# Fitting a minibinder to a thioredoxin surface

A site built largely from loops poses a mixed chemical problem. Its nonpolar side chains need covering, while its exposed backbone groups need hydrogen-bond partners to replace any water they lose. Here the site belongs to a thioredoxin family protein from Ruminococcus, and the binder is a 78-residue miniprotein.

Target sequence: MLLLPVIEIRGNSKEIFNNKDLYIVDFYASWCNPCKILLPTIEEVGRKENITIYKCNIDDNTELTKNFHIMSVPTLVFVKDGQEMKRLSGVHSKDEILTEYYSLRDSEL

Starting binder: EVEFDFEGLTIRMAIELEDGTYRVNADVVDARGRTPLFAMFVPADDLADSEDDVEARLKRILLEMLRTDYGYPDLELQ

A model of the two together, with the target as the first chain:
Amino acid sequence: MLLLPVIEIRGNSKEIFNNKDLYIVDFYASWCNPCKILLPTIEEVGRKENITIYKCNIDDNTELTKNFHIMSVPTLVFVKDGQEMKRLSGVHSKDEILTEYYSLRDSEL
Amino acid sequence: EVEFDFEGLTIRMAIELEDGTYRVNADVVDARGRTPLFAMFVPADDLADSEDDVEARLKRILLEMLRTDYGYPDLELQ
């Protein structure tokens, strides 16, 4: 098993809630054109900044998608200690994503 | 595909039905070309309780999302 910061979720896995650190959930779909635009940015953020990003295909994780009330993609959900802290809808730059991530990490939550 | 004007913008909504779910890609079309905005998904069962035109119902949902959640800094949707 490779330990990568960008991890695909399958089967509505709830393992992500065992992670108490700050992480991002990337809700996407294979048929989503703006998701394809965002993908290189997600990989760069995860790899270069060593930020844990769980990729959640909405068609493979319908229960998780419903539980987060996701109705559109791409949606980035920032989770800390198992709780949603913020979400970003649509395509965002690396700088926008990192600004939100480090703002949340630096707060005492 | 369905095109309509919203607040001076041309919105293109591409609709597909797959596995019981409407999959909708939304783009803005202007002099610069097409800019993907977002995709949404609506279970067909959520729309099955009405004889209303499905395209009209999906357009209404898309417009609400445009107003509340989605905008590029360079696009004015209202």

All the structures and outcomes described here are computed, and none has been measured in an experiment. Each design is made from the best binder so far, called the reference, and compared with it. Edits always concern binder residues, and target residues are identified as such.

## Strands 3 and 4

Problem: Binder R23, on strand 3, rests against target W31 and forms a salt bridge with target D59. What does R23→Q do?

Solution: Predicted affinity is about the same, and the starting binder remains the reference. Q23 keeps the tryptophan contact but loses the salt bridge. A full positive charge therefore seems dispensable, at least when the replacement is polar.

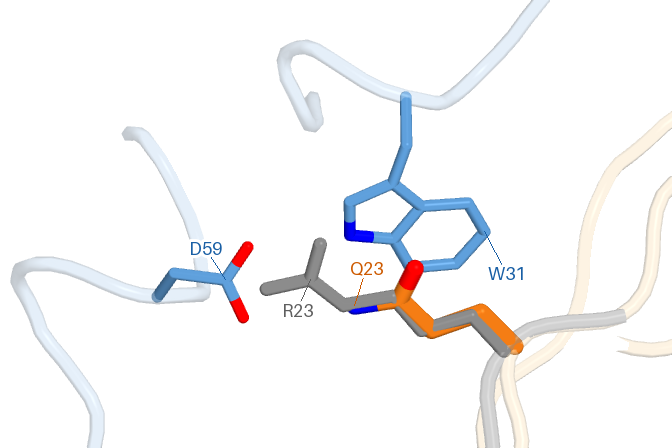
The R23→Q edit beside target W31 and D59, with the old side chain in gray, the new one in orange and target residues in blue. These views use one predicted model apiece and draw its polar contacts as dashes; the text goes by what most predictions agree on, which may be fewer bonds.

Problem: On strand 4, binder P36 lies against target P34 and I37. How does P36→T fare?

Solution: Predicted affinity rises sharply, and this design becomes the reference. T36 has no lasting contact with the target, but binder L37 now meets target P34, while binder M40 loses its packing against target S72. These contacts hardly explain so large a gain. Proline restricts the backbone and lacks an amide hydrogen, so removing it may let the strand settle more comfortably.

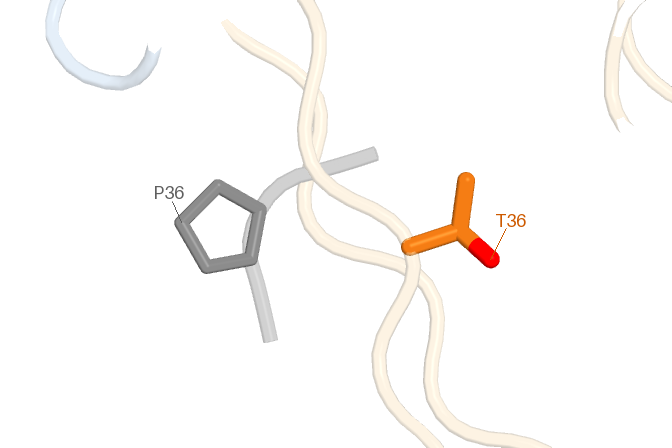
The P36→T edit, with the old binder laid onto the new pose and no target residue near enough to draw.

Problem: Binder A39 touches target W31 and C32, and F41 sits among target W31, I58, T65, I70, M71 and S72. Their backbones hydrogen-bond to those of target V73 and M71, respectively. Binder Y70, in a loop, hydrogen-bonds to target S72 and also meets S89 and G90. What follows from A39→K + F41→L + Y70→N?

Solution: Predicted affinity falls steeply, and the edits are discarded. The binder adopts a different pose, with K39 against target L4 and I7, and L41 against target I7, I9 and E15. The strand now pairs with the backbone of target E8 and R10, and N70 has no stable partner. The combination probably spoils the fit to the original site, though no single edit can be blamed.

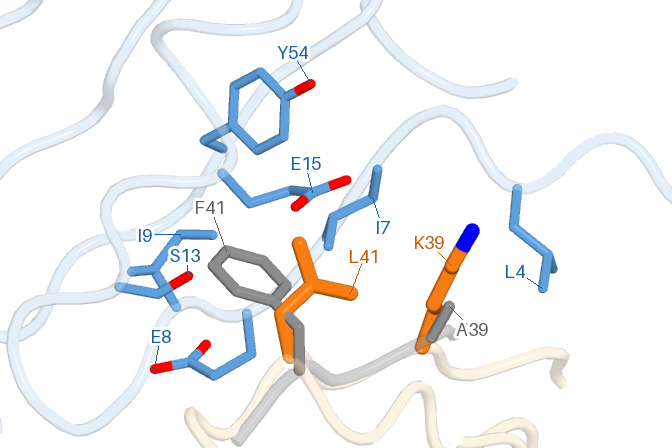
The F41→L and A39→K edits with target L4, I7, E8, I9, S13, E15 and Y54, the old binder laid onto the new pose.

Problem: Binder D27, on strand 3, makes no regular contact with the target. Does D27→F matter?

Solution: The edit is predicted to be harmless but brings no gain, so the reference stands. F27 finds no steady partner either, and a hydrophobic ring presumably adds little when it has no target surface to cover.

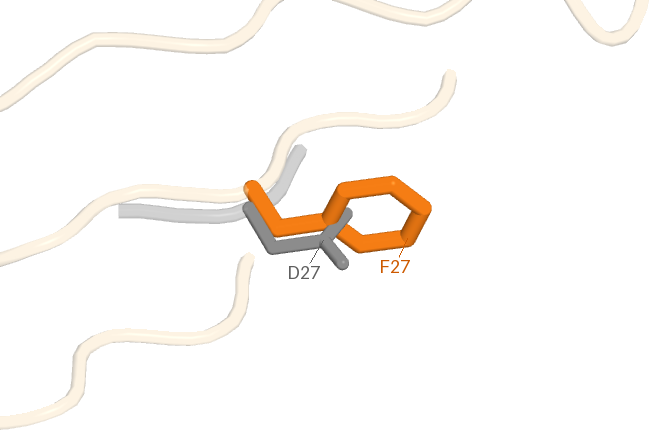
The D27→F edit, with no target residue close enough to show.

Problem: Binder V24, also on strand 3, only grazes target W31. What is the effect of V24→Y?

Solution: Predicted affinity decreases, and valine stays. Tyrosine makes the same marginal contact, so the interface offers no clear explanation. One possibility is that the small, branched valine suits the binder's own sheet better than a bulky ring does.

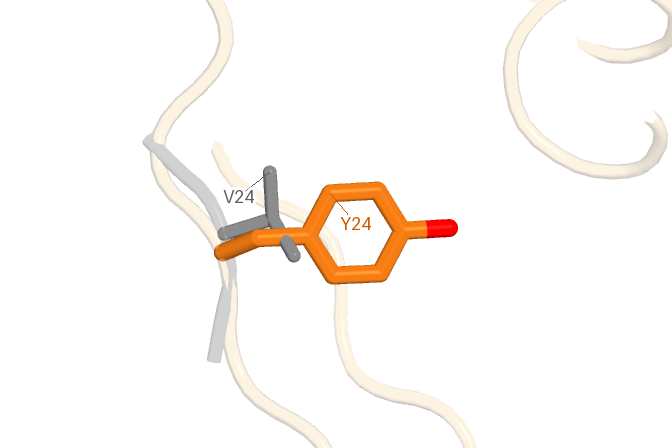
The V24→Y edit, with no target residue within drawing distance.

Problem: In the reference, binder M40 on strand 4 brushes target W31, M71 and S72. What happens with M40→P?

Solution: Predicted affinity increases, and P40 joins T36 in the reference. Proline touches the same residues just as lightly. Elsewhere, binder A39 gains packing against target V73, and binder Y70 loses contact with target G90. Proline may steady the strand between positions 39 and 41, which both bond to the target backbone. Since alternate residues point their amide hydrogens in opposite directions, position 40 can plausibly spare its own.

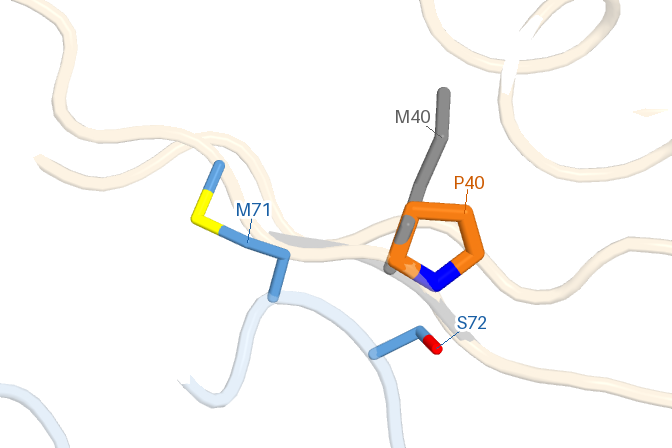
The M40→P edit beside target M71 and S72.

## The periphery and the sheet around target W31

Problem: Binder V54 lies in helix 1 and has no persistent target contact. How does V54→P turn out?

Solution: Predicted affinity holds level, and the edit is not kept. P54 likewise stays out of the interface. Proline often disturbs helices, but any such cost does not show in this prediction.

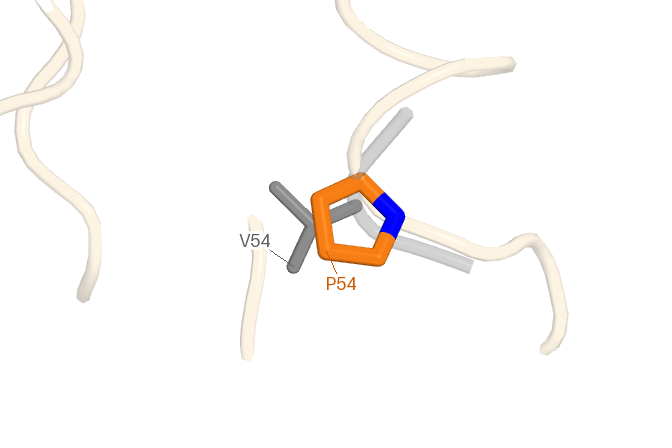
The V54→P edit, with no target residue near enough to appear.

Problem: Binder R23 still touches target W31 and pairs with target D59. What does R23→M do?

Solution: This edit is predicted to be harmful, so arginine remains. M23 keeps the tryptophan contact without the salt bridge, and binder Y70 regains target G90. Glutamine loses the same bridge at no evident cost, which suggests that polarity beside the aspartate matters more than charge. The comparison is imperfect, because the two edits are made on different references.

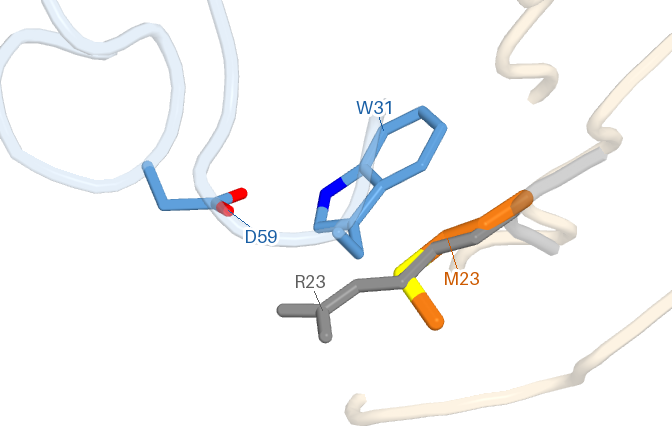
The R23→M edit beside target W31 and D59.

Problem: Binder D5, on strand 1, has no consistent partner on the target. What comes of D5→T?

Solution: There is little change in predicted affinity, and the reference is retained. T5 makes no lasting contact either. Threonine generally suits strands, but this position seems to have little bearing on the interface.

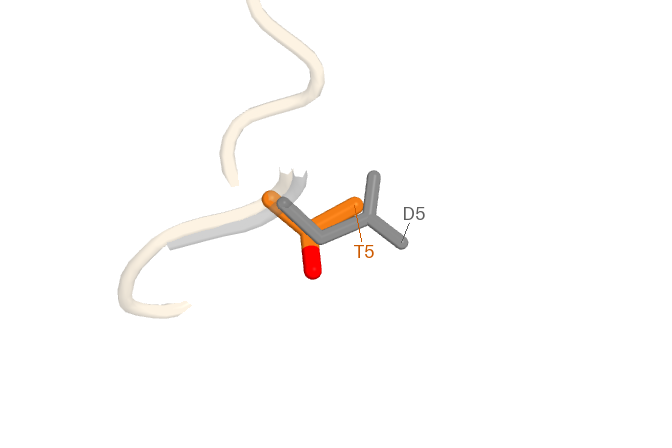
The D5→T edit, with no target residue close enough to draw.

Problem: Binder V24 still makes only glancing contact with target W31. How does V24→F, a ring without tyrosine's hydroxyl, compare with the reference?

Solution: Predicted affinity falls, and valine is kept. F24 also just skims the tryptophan, so the contacts again leave the loss unexplained. With both aromatic residues unfavorable, bulk or the loss of valine's strand preference is a likelier cause than the hydroxyl.

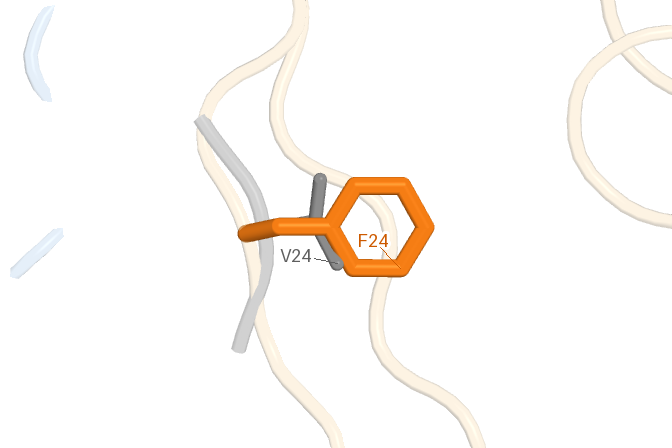
The V24→F edit, with no target residue in drawing range.

Problem: Binder N25, on strand 3, hydrogen-bonds to the backbone of target W31 and N33 and rests against N33. Binder A39 fits against target W31, C32 and V73, while Y70 bonds to target S72 and touches S89. What is the result of N25→L + A39→R + Y70→F?

Solution: A large decrease in predicted affinity leaves the reference unchanged. L25 has no stable target contact. R39 keeps the backbone bond to target V73 and lies against W31, C32 and P34. F70 meets target S89 and G90 but lacks the hydrogen bond to S72, and binder R23 loses its salt bridge to target D59. The combined loss of polar interactions is a plausible cause, although the edits' shares cannot be separated.

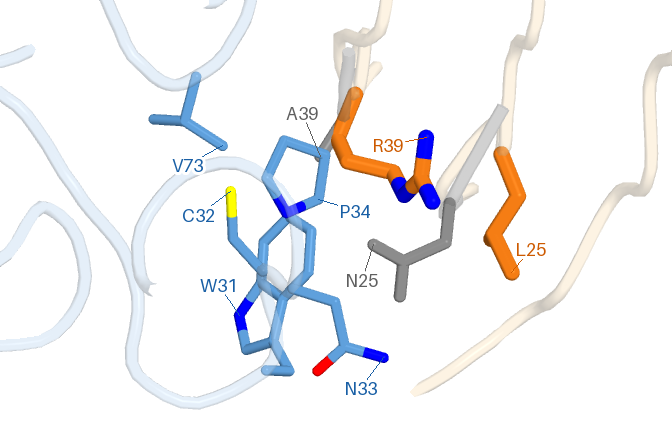
The A39→R and N25→L edits among target W31, C32, N33, P34 and V73.

Problem: Binder N25 retains its hydrogen bonds to the backbone of target W31 and N33. What does N25→I do alone?

Solution: It is predicted to be very harmful and is not carried forward. I25 has no steady hold on the target, and the pose shifts. Binder F38 moves against target W31, C32 and P34, taking over contacts lost by binder L37 and A39. Isoleucine's side chain cannot hydrogen-bond, so the asparagine amide probably helps to fix the binder's position.

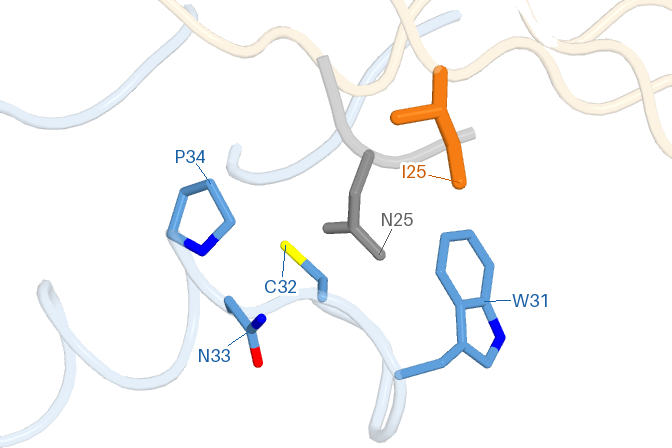
The N25→I edit with target W31, C32, N33 and P34.

## Strand 4 and its surroundings

Problem: Binder F41 nestles among target W31, I58, T65, I70, M71 and S72. How does F41→L fare by itself?

Solution: Predicted affinity decreases, so phenylalanine stays. L41 preserves the backbone bond to target M71 but no longer reaches target T65 or I70. The smaller side chain appears to underfill this largely nonpolar pocket. Alone, it does not reproduce the change of pose seen when it is combined with A39→K + Y70→N.

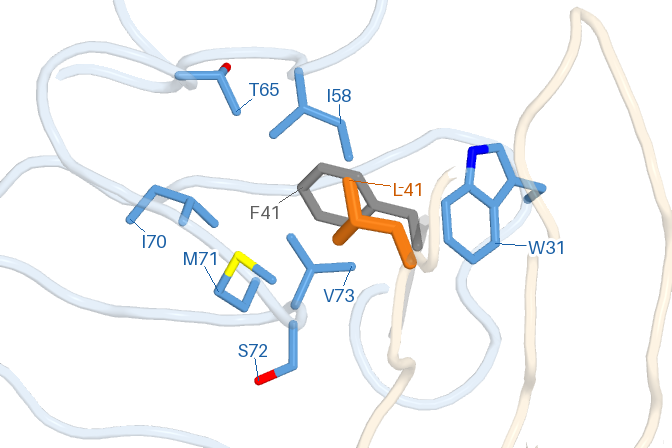
The F41→L edit among target W31, I58, T65, I70, M71, S72 and V73.

Problem: Binder E1 and E7 sit in loops without regular target contacts, while L37 on strand 4 touches target P34. What follows from E1→Q + E7→Q + L37→M?

Solution: The combination is predicted to be helpful, and all three edits enter the reference. M37 keeps target P34 and also reaches target I37, while neither glutamine engages the target. Methionine's longer, flexible chain may cover this nonpolar patch better. Removing two negative charges could also contribute, and no design separates these effects.

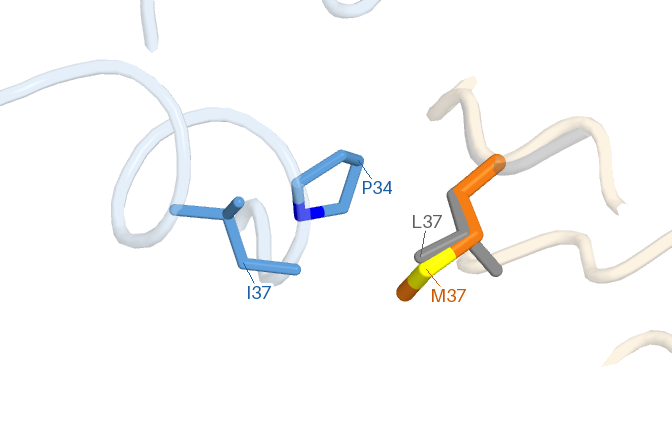
The L37→M edit beside target P34 and I37.

Problem: From helix 1, binder M65 leans on target M71 and S72. What is the effect of M65→R?

Solution: Predicted affinity falls, and the reference keeps its methionine. R65 still touches target M71 but loses S72. A charged group is costly to strip of water, so it probably suits this spot beside a target methionine less well than a nonpolar chain does.

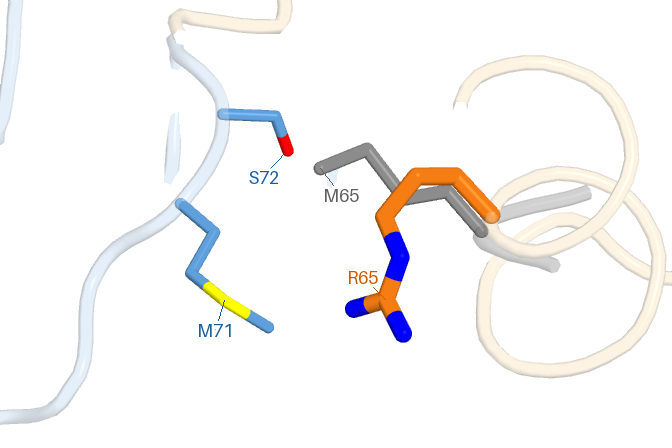
The M65→R edit beside target M71 and S72.

Problem: Binder F38, on strand 4, has only faint contact with target P34, S72 and V73. What happens with F38→H?

Solution: Predicted affinity decreases, and the edit is dropped. H38 brushes target P34 and V73 but not S72. New contacts appear between binder M37 and target N33, binder A39 and target P34, and binder F41 and target V73, so the contacts do not readily explain the loss. Phenylalanine may support the binder's own packing better than the more polar histidine.

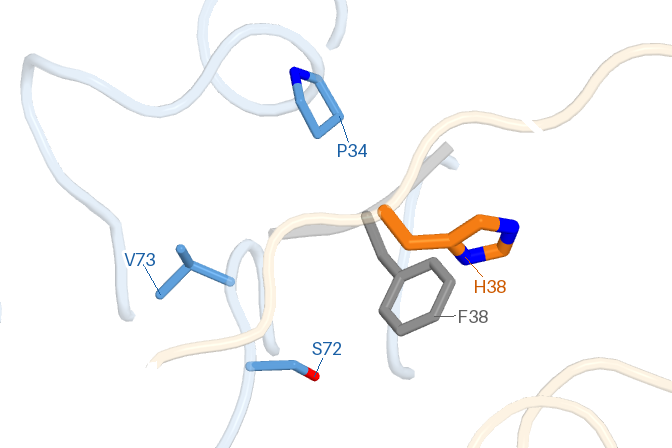
The F38→H edit with target P34, S72 and V73.

## The whole interface

The best design carries E1→Q + E7→Q + P36→T + L37→M + M40→P. Its predicted affinity is far higher than the starting binder's, and its interface is modelled with confidence.

Final binder: QVEFDFQGLTIRMAIELEDGTYRVNADVVDARGRTTMFAPFVPADDLADSEDDVEARLKRILLEMLRTDYGYPDLELQ

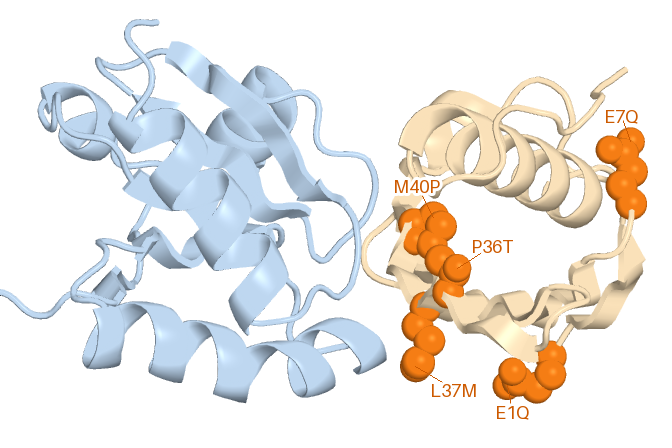
The final complex, with the target in pale blue, the binder in pale orange and the side chains that differ from the start as orange spheres.

The predictions favor a binder strand that pairs with the backbone of target V73 and M71 through positions 39 and 41. Position 41 does better with phenylalanine, which reaches target T65 and I70, than with leucine. Along that strand, threonine is preferred to proline at 36, yet proline is preferred to methionine at 40. Methionine at 37 covers target P34 and I37, though its benefit is seen only alongside other edits.

Around target W31, the predictions favor a hydrogen-bonding asparagine at binder position 25 and a polar residue, arginine or glutamine, at 23. Beside target M71 and S72, they favor nonpolar methionine at binder position 65. The binder's small A39 and hydrogen-bonding Y70 are sensible to keep, although neither is tested alone.

The changes to avoid in the binder, on these predictions, are nonpolar replacements at 23 and 25, aromatic rings at 24, histidine at 38 and arginine at 65. The edits tried away from the interface, at 5, 27 and 54, offer no predicted gain.